Biochemist: The site on this DUF4440 domain-containing protein from Alteromonadales mixes aromatic rings with asparagines, histidines and charged groups. How does a 68-residue minibinder cover the greasy parts without leaving the polar ones short of partners?

The target: MEKLIAILFLFFSVSAFSSEESLVQEMKKMDSKVFESFNQCADETQLKIHESYFSNNVEFYHDNGGVTWDRESMLNNTKNFACGKYTRTLIEETFQAYPIKDFGAMTEGVHKFCHLDNGTCDGKAKFLMVWQNTNGIWQVTRVLSYGHLPN

The starting binder: MTLIERQFDILYRAATPEQRRQLRETLADARRYLAERGIDPDDDKALVSAFNDLVHERMPGYLALFAF

Here is the predicted structure of the unmutated complex.
Amino acid sequence: MEKLIAILFLFFSVSAFSSEESLVQEMKKMDSKVFESFNQCADETQLKIHESYFSNNVEFYHDNGGVTWDRESMLNNTKNFACGKYTRTLIEETFQAYPIKDFGAMTEGVHKFCHLDNGTCDGKAKFLMVWQNTNGIWQVTRVLSYGHLPN
Amino acid sequence: MTLIERQFDILYRAATPEQRRQLRETLADARRYLAERGIDPDDDKALVSAFNDLVHERMPGYLALFAF
Repeated sequence: MEKLIAILFLFFSVSAFSSEESLVQEMKKMDSKVFESFNQCADETQLKIHESYFSNNVEFYHDNGGVTWDRESMLNNTKNFACGKYTRTLIEETFQAYPIKDFGAMTEGVHKFCHLDNGTCDGKAKFLMVWQNTNGIWQVTRVLSYGHLPN
Repeated sequence: MTLIERQFDILYRAATPEQRRQLRETLADARRYLAERGIDPDDDKALVSAFNDLVHERMPGYLALFAF
């Protein structure tokens, strides 16, 4: 009887690990955290939370905004173009995530920008983000945001 | 380079000739808005904020093209 109980505990442990959240679900959760804080970034506390998801040397390649080479410059653009004006919404069915061996992940998709005051969506774009995992902590190291179209 | 100079340059370079005219007018009006309220029209942070708000109001959807 004791051996059967031990086998059941091992089987439950293996089953629990085998039901681990997929990379796509994990990265979608991370995407939501990044943009929940972005969507509230008129609040300085939320802007600090948003900042924490990016590496200090993040590179951001924006087709209309140009390139920023560090987190501070990226955040200045965020404040000047979006905070208090637009929210970002992921078009969920477009989201994809891919592992990067021994580093982290890539995410890509389509997102739209909606007017904070009335919810009218004024723009749409494609994105690709490179995420580094350091000891279980995810940070964005590269952003490509492109194909910005008016609504 | 001041914050307003950088902000204006980014928006101006991406703009059509008509949008460039609107941006120049909007910057002038942002300075006037500050002056009417007793705020130094060359206060860099105040000017960037007023300019961005007026661009957002007058040029629907334009700032969304830079948002993220």

Structural biologist: We can examine that edit by edit, comparing each mutant with the parent, meaning the best design so far. All the structures and effects on binding are computed predictions, not measurements.

Biochemist: Take His56Arg+Leu63Val+Phe68Trp. Binder His56 touches target Lys85 and Tyr86 and hydrogen-bonds to His115, while binder Leu63 also meets that lysine. Binder Phe68 sits among target Phe35, Phe38, Phe54, Phe60, His111, Phe113 and Val143. Does the mutant lose or gain predicted affinity?

Structural biologist: It is predicted to lose a great deal, and no reliable bound arrangement emerges. Tryptophan may be too large for the pocket, but any of the edits could be responsible.

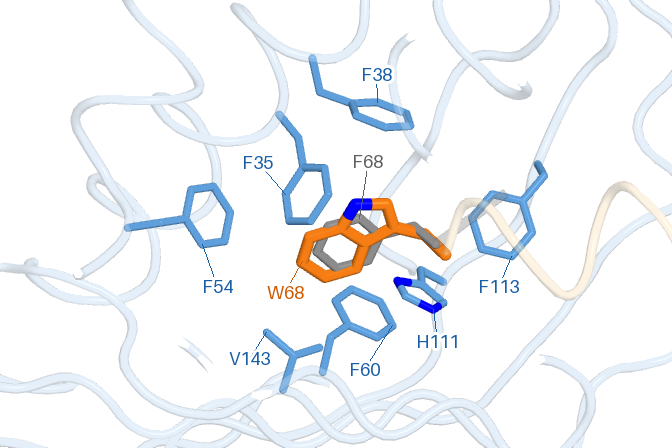
Phe68Trp among target Phe35, Phe38, Phe54, Phe60 and Phe113, with the old side chain gray, the new one orange and the target's residues blue. These views use one predicted model apiece and draw its polar contacts as dashes; the text follows the consensus of the predictions, so the two can differ.

Biochemist: In the binder's fourth helix, Phe66 lies against target Asn64 and Phe81, its backbone hydrogen-bonded to target His62. Does Phe66Leu show enhanced affinity in the model?

Structural biologist: No, predicted affinity is greatly diminished, and the binder's placement becomes uncertain. Leucine is still hydrophobic, so I infer that the ring's size or flat face matters here.

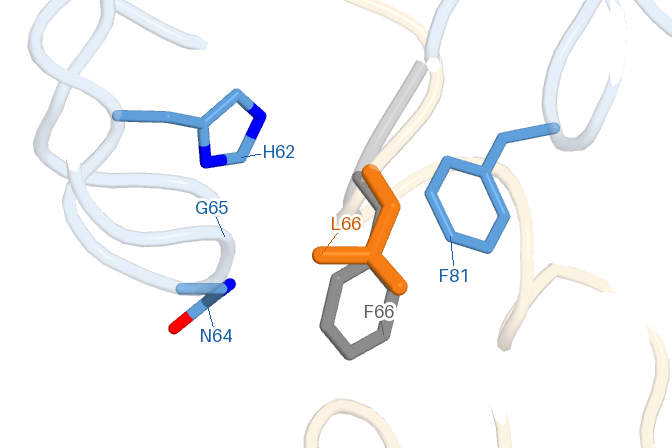
Phe66Leu with target His62, Asn64, Gly65 and Phe81.

Biochemist: Leu11, in the binder's first helix, also leans on target Phe81. Is Leu11Arg expected to bind less well?

Structural biologist: Yes, far weaker binding is predicted, with no dependable model of the complex. A charge probably fits poorly in the hydrophobic cluster around that ring.

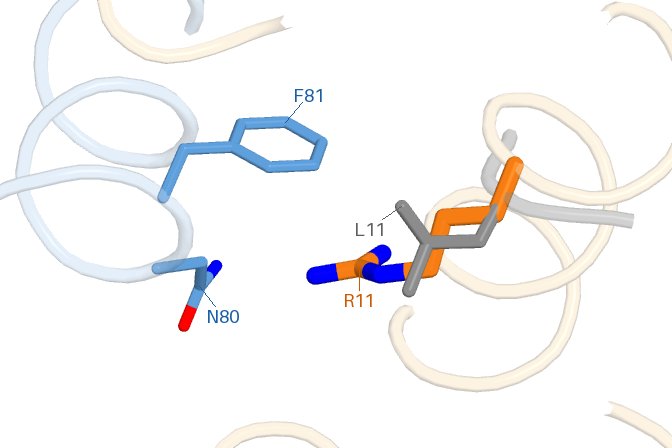
Leu11Arg with target Asn80 and Phe81.

Biochemist: Next is Phe68Gln, alone, at the binder's last residue, whose ring occupies the aromatic pocket and whose backbone bonds to target Ser145 and His148. True or false: it strengthens predicted binding.

Structural biologist: False; modelled binding gets much weaker. Glutamine still reaches target Phe35, Phe38, Phe60 and Phe113, and its backbone bonds to His111 and Ser145, but it no longer reaches Phe54 or Val143. A slimmer, polar side chain likely underfills the pocket and pays for shedding its water.

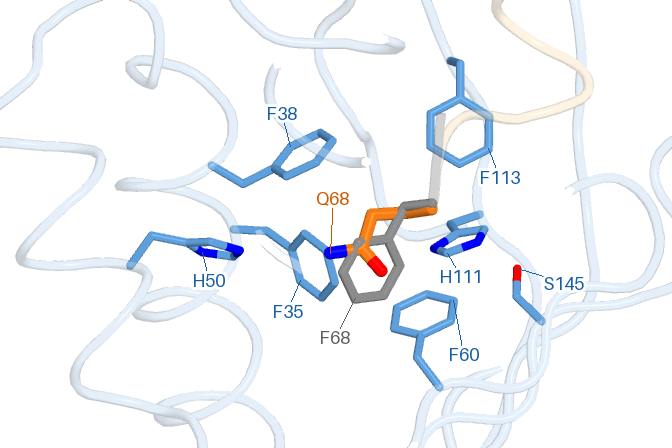
Phe68Gln with target Phe35, Phe38, Phe60, His111, Phe113 and Ser145.

Biochemist: Leu65, in the binder's fourth helix, rests on the target loop of His148, Leu149 and Pro150, with a backbone hydrogen bond to target Asn64. Does Leu65Val tend to improve or spoil modelled binding?

Structural biologist: It tends to spoil it in the prediction. Valine keeps the backbone bond and meets target His148 and Pro150, but misses Leu149, presumably because it is shorter. Binder Ile10 and Leu11 also come away from target Phe81.

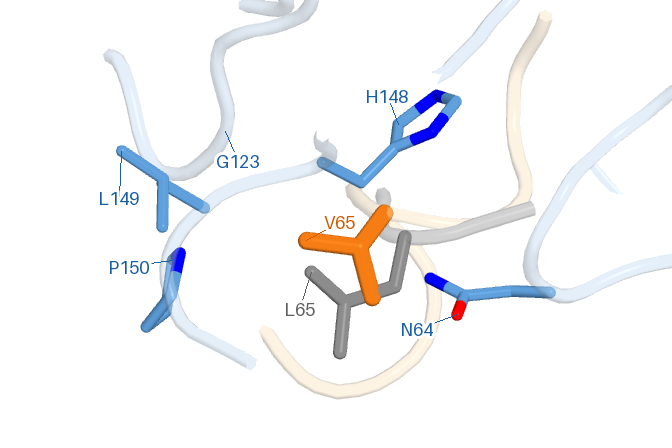
Leu65Val with target Asn64, His148, Leu149 and Pro150.

Biochemist: Leu65Lys puts a longer, charged side chain in place of that same loop-covering leucine. True or false: relative to the parent, it is predicted to favor binding.

Structural biologist: False; it is expected to disfavor binding. Lysine retains the backbone bond and touches target Asn64 and His148, but loses Leu149 and Pro150. Together with valine, this suggests that the loop needs both reach and nonpolar bulk.

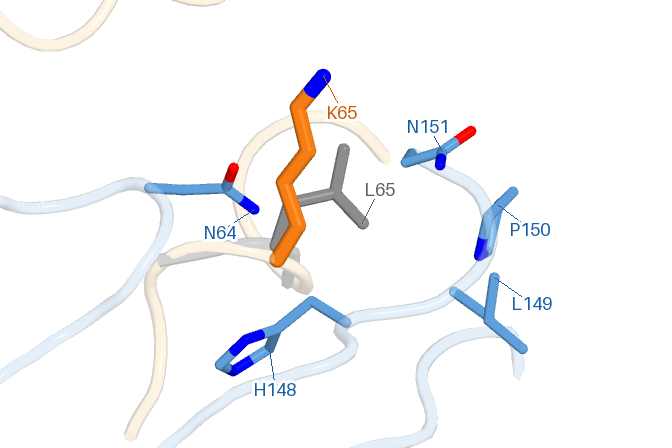
Leu65Lys with target Asn64, His148, Leu149 and Pro150.

Biochemist: Now Ile10Tyr+Asn52Arg+Asp53Leu. Binder Ile10 contacts target Phe81. In the binder's third helix, Asn52 hydrogen-bonds to the backbone of target Asn80, and Asp53 forms a salt bridge with target Lys85. Is computed affinity lost or gained?

Structural biologist: The prediction is a large loss. The tyrosine touches target Gly65 and Phe81, the leucine finds no lasting partner, and the arginine lies against target Lys85. Trading a salt bridge for neighbouring positive charges is a plausible cause, though no edit is isolated.

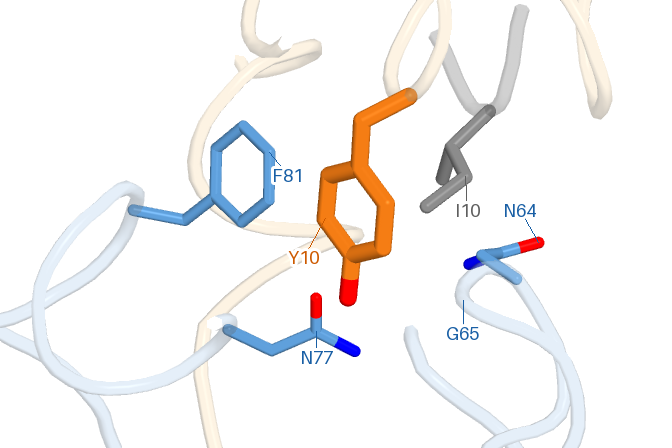
Ile10Tyr with target Asn64, Gly65, Asn77 and Phe81.

Biochemist: Asn52Ile, by itself, replaces the amide that bonds to the backbone of target Asn80. Is modelled affinity enhanced?

Structural biologist: Yes, predicted affinity is enhanced, and this mutant becomes the parent. Isoleucine nestles against target Asn80, Phe81 and Lys85, and binder Gln7 gains hydrogen bonds to target Asn77 and Asn80, although binder Phe66 loses its backbone bond. Covering this surface seems to be worth more than the asparagine's hydrogen bond.

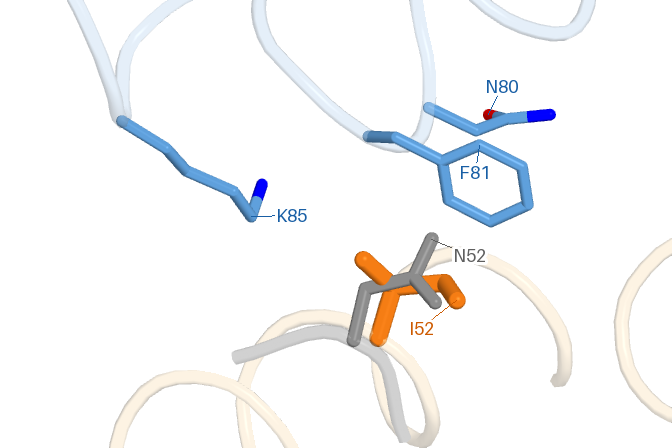
Asn52Ile with target Asn80, Phe81 and Lys85.

Biochemist: Arg37, in the binder's second helix, has no persistent contact with the target. Is Arg37Asn predicted to bind less well?

Structural biologist: No, comparable binding is predicted. Asparagine makes no lasting contact either, so this charge appears dispensable. The parent stays as it is.

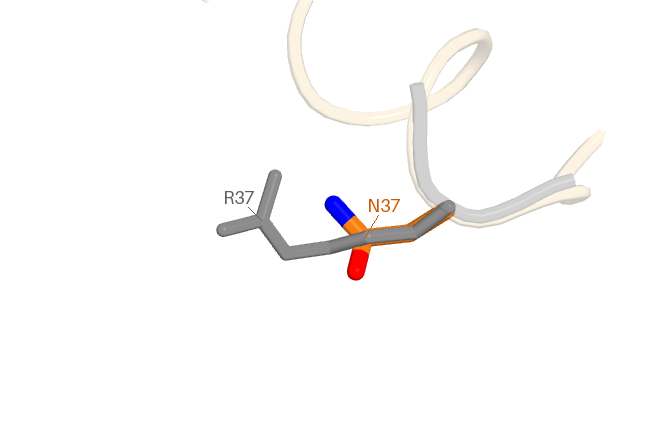
Arg37Asn, with no target residue near enough to draw.

Biochemist: Ala46 is in the binder's third helix and has no steady partner on the target. True or false: Ala46Glu strengthens predicted binding.

Structural biologist: False; computed binding is essentially unchanged, and the edit is not kept. The glutamate also stays off the target, which probably explains why its charge matters so little.

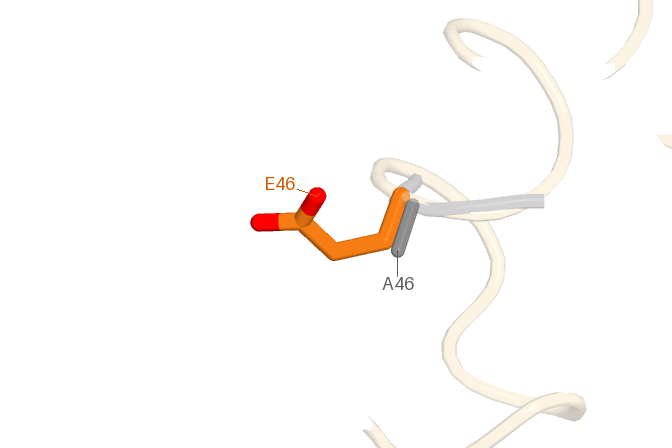
Ala46Glu, with no target residue in close range.

Biochemist: In the parent's first helix, Gln7 hydrogen-bonds to target Asn77 and Asn80 and lies against Phe81. Is Gln7Val expected to improve or spoil binding?

Structural biologist: It is predicted to spoil it badly, leaving no trustworthy docked structure. Valine's side chain cannot hydrogen-bond to those amides, and its branching suits a helix poorly. Either could contribute.

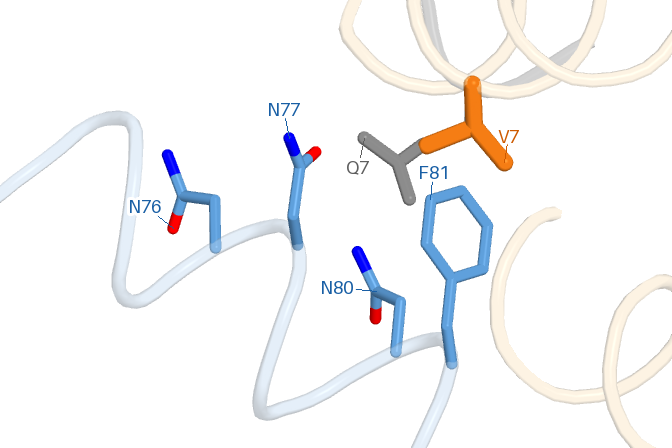
Gln7Val, laid onto the parent's pose, with target Asn76, Asn77, Asn80 and Phe81.

Biochemist: Leu63, in the binder's fourth helix, sits against target Lys85. True or false: Leu63His would favor binding in the model.

Structural biologist: False; it is expected to disfavor binding strongly, and the model cannot place the binder with confidence. Leucine may cushion the lysine's hydrocarbon stem in a way that a polar ring cannot. The earlier mutant with valine here carried other edits, so it doesn't settle the point.

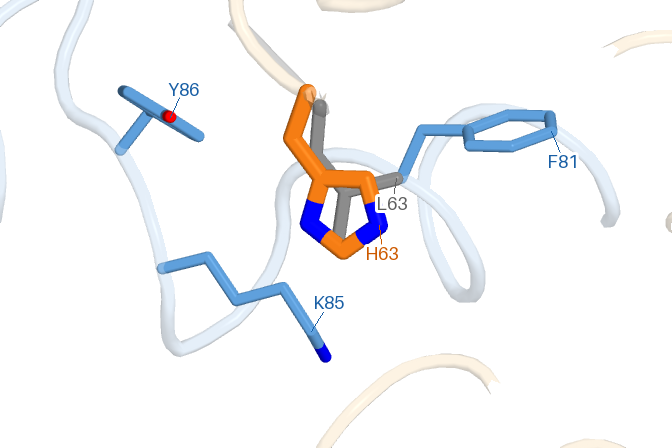
Leu63His with target Phe81, Lys85 and Tyr86.

Biochemist: Consider Ala14Leu+Leu65Ile+Phe68Met. Binder Ala14 only grazes target Asn64, binder Leu65 covers target His148 and Leu149, and binder Phe68 occupies the aromatic pocket. Does computed affinity fall or rise?

Structural biologist: It falls sharply in the prediction. The new leucine meets target Asn64, and the isoleucine exchanges target Leu149 for Pro150. Methionine enters the pocket but gives up the side-chain contacts with target Phe54, His111 and Val143. Incomplete filling would echo the glutamine mutant, but the blame cannot be apportioned.

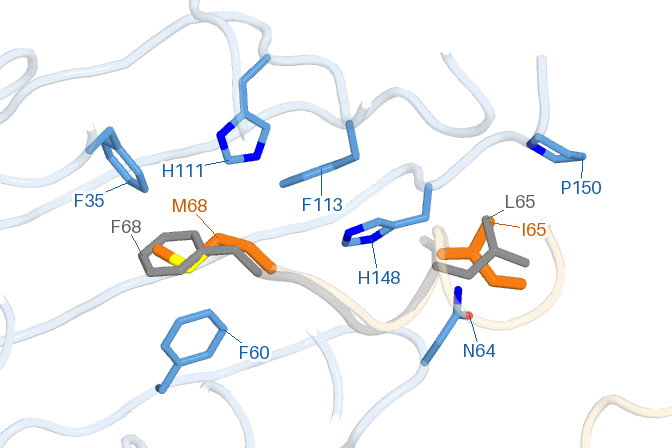
Phe68Met and Leu65Ile with target Phe35, Phe60, His111, Phe113, His148 and Pro150.

Biochemist: Next comes Leu3Glu+Gln7Ser+Asp29Glu. Binder Leu3 just brushes target Asn80, binder Gln7 bonds to target Asn77 and Asn80, and Asp29, in the binder's second helix, is off the interface. Does this mutant show enhanced affinity in the prediction?

Structural biologist: Yes, modelled affinity is enhanced, and all three edits pass into the new parent. Binder Glu3 hydrogen-bonds to target Asn76 and Asn80, binder Ser7 keeps a bond to Asn80 and touches Phe81, and binder Glu29 stays clear. Polar partners for the asparagines are a reasonable explanation, though no single edit can take the credit.

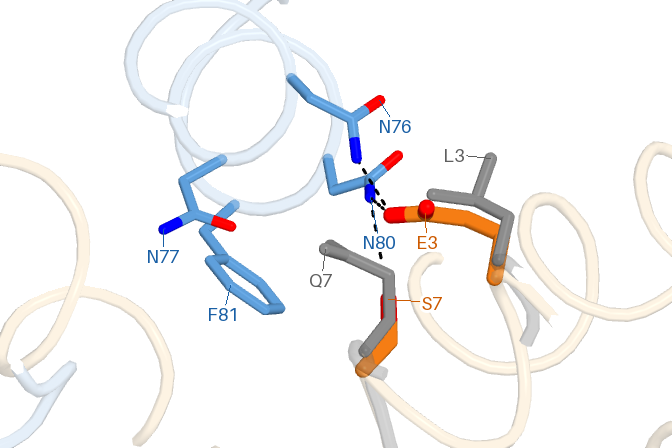
Gln7Ser and Leu3Glu with target Asn76, Asn77, Asn80 and Phe81.

Biochemist: Ala35, in the binder's second helix, makes no sustained target contact. Would one expect Ala35Val to bind less well?

Structural biologist: No, similar binding is expected. Valine doesn't engage the target either, so its extra bulk presumably has nothing to cover. The parent keeps alanine.

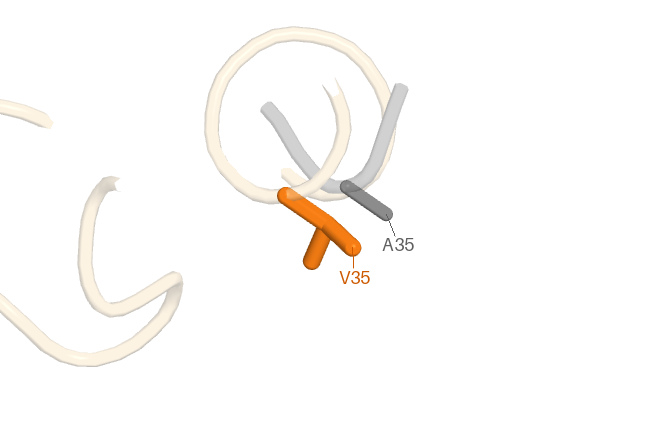
Ala35Val, with no target residue close enough to show.

Biochemist: In the current parent, Ile52 touches target Phe81 and Lys85. True or false: Ile52Tyr strengthens modelled binding.

Structural biologist: True, predicted binding improves, and this becomes the parent. Tyrosine lies against target Asn80 and Phe81. Backbone hydrogen bonds appear from binder Gly61 to target Tyr86 and from binder Phe66 to target His62, while binder Ser7 and Leu11 lose contact with target Phe81. A broad ring may cover this patch better than isoleucine or asparagine, though the shifts elsewhere could matter too.

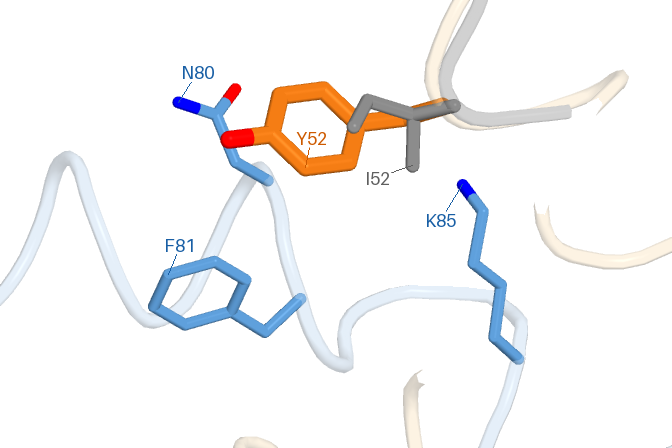
Ile52Tyr with target Asn80, Phe81 and Lys85.

Biochemist: Ala64, in the binder's fourth helix, sits against target Tyr86 and Asp122. Does Ala64Trp tend to improve or spoil predicted binding?

Structural biologist: It seems to do neither in the model, so alanine stays. Tryptophan extends the contact to target Phe113, Gly123, Lys124 and His148, and new backbone bonds form. However, binder His56 loses its hydrogen bond to target His115, and binder Gly61 its bond to target Tyr86. The gains and losses may cancel.

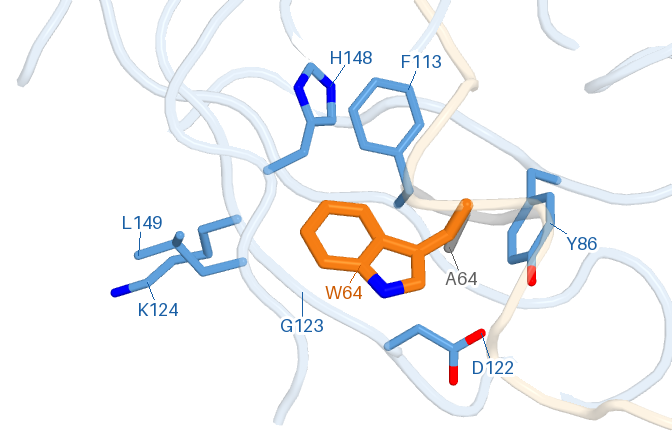
Ala64Trp with target Tyr86, Phe113, Asp122, Gly123, Lys124 and His148.

Biochemist: Which design is best overall?

Structural biologist: The one carrying Leu3Glu+Gln7Ser+Asp29Glu+Asn52Tyr relative to the start. It is predicted to bind far better than the starting binder, with a confidently modelled interface.

Its sequence: MTEIERSFDILYRAATPEQRRQLRETLAEARRYLAERGIDPDDDKALVSAFYDLVHERMPGYLALFAF

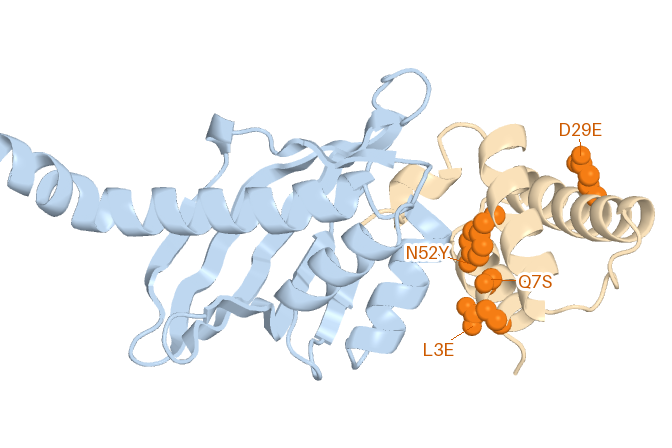
The whole final complex, with the target pale blue, the binder pale orange and the side chains that differ from the start as orange spheres.

Biochemist: So what does this target want from a binder?

Structural biologist: The predictions favor keeping the binder's hydrophobic tail: Phe68 in the aromatic pocket, Phe66 against target Phe81, Leu65 on the loop around target Leu149, and Leu63 beside target Lys85. Near target Phe81 they also favor leucine over arginine at binder position 11, and an uncharged, bulky side chain at 52, with tyrosine the best of those tried.

Around that core, the favored design offers polar partners. Binder Glu3 and Arg6 bond to the target's asparagines, with serine at position 7, while binder Asp53 pairs with target Lys85 and binder His56 with target His115. Evidence for several of these comes only from combined edits or from the modelled contacts.

The predictions argue against shrinking the tail's side chains or making them polar, against valine at binder position 7, and, more tentatively, against positive charge beside target Lys85. They show no clear benefit from extra bulk at binder position 64, or from the edits tried at 35, 37 and 46, away from the interface.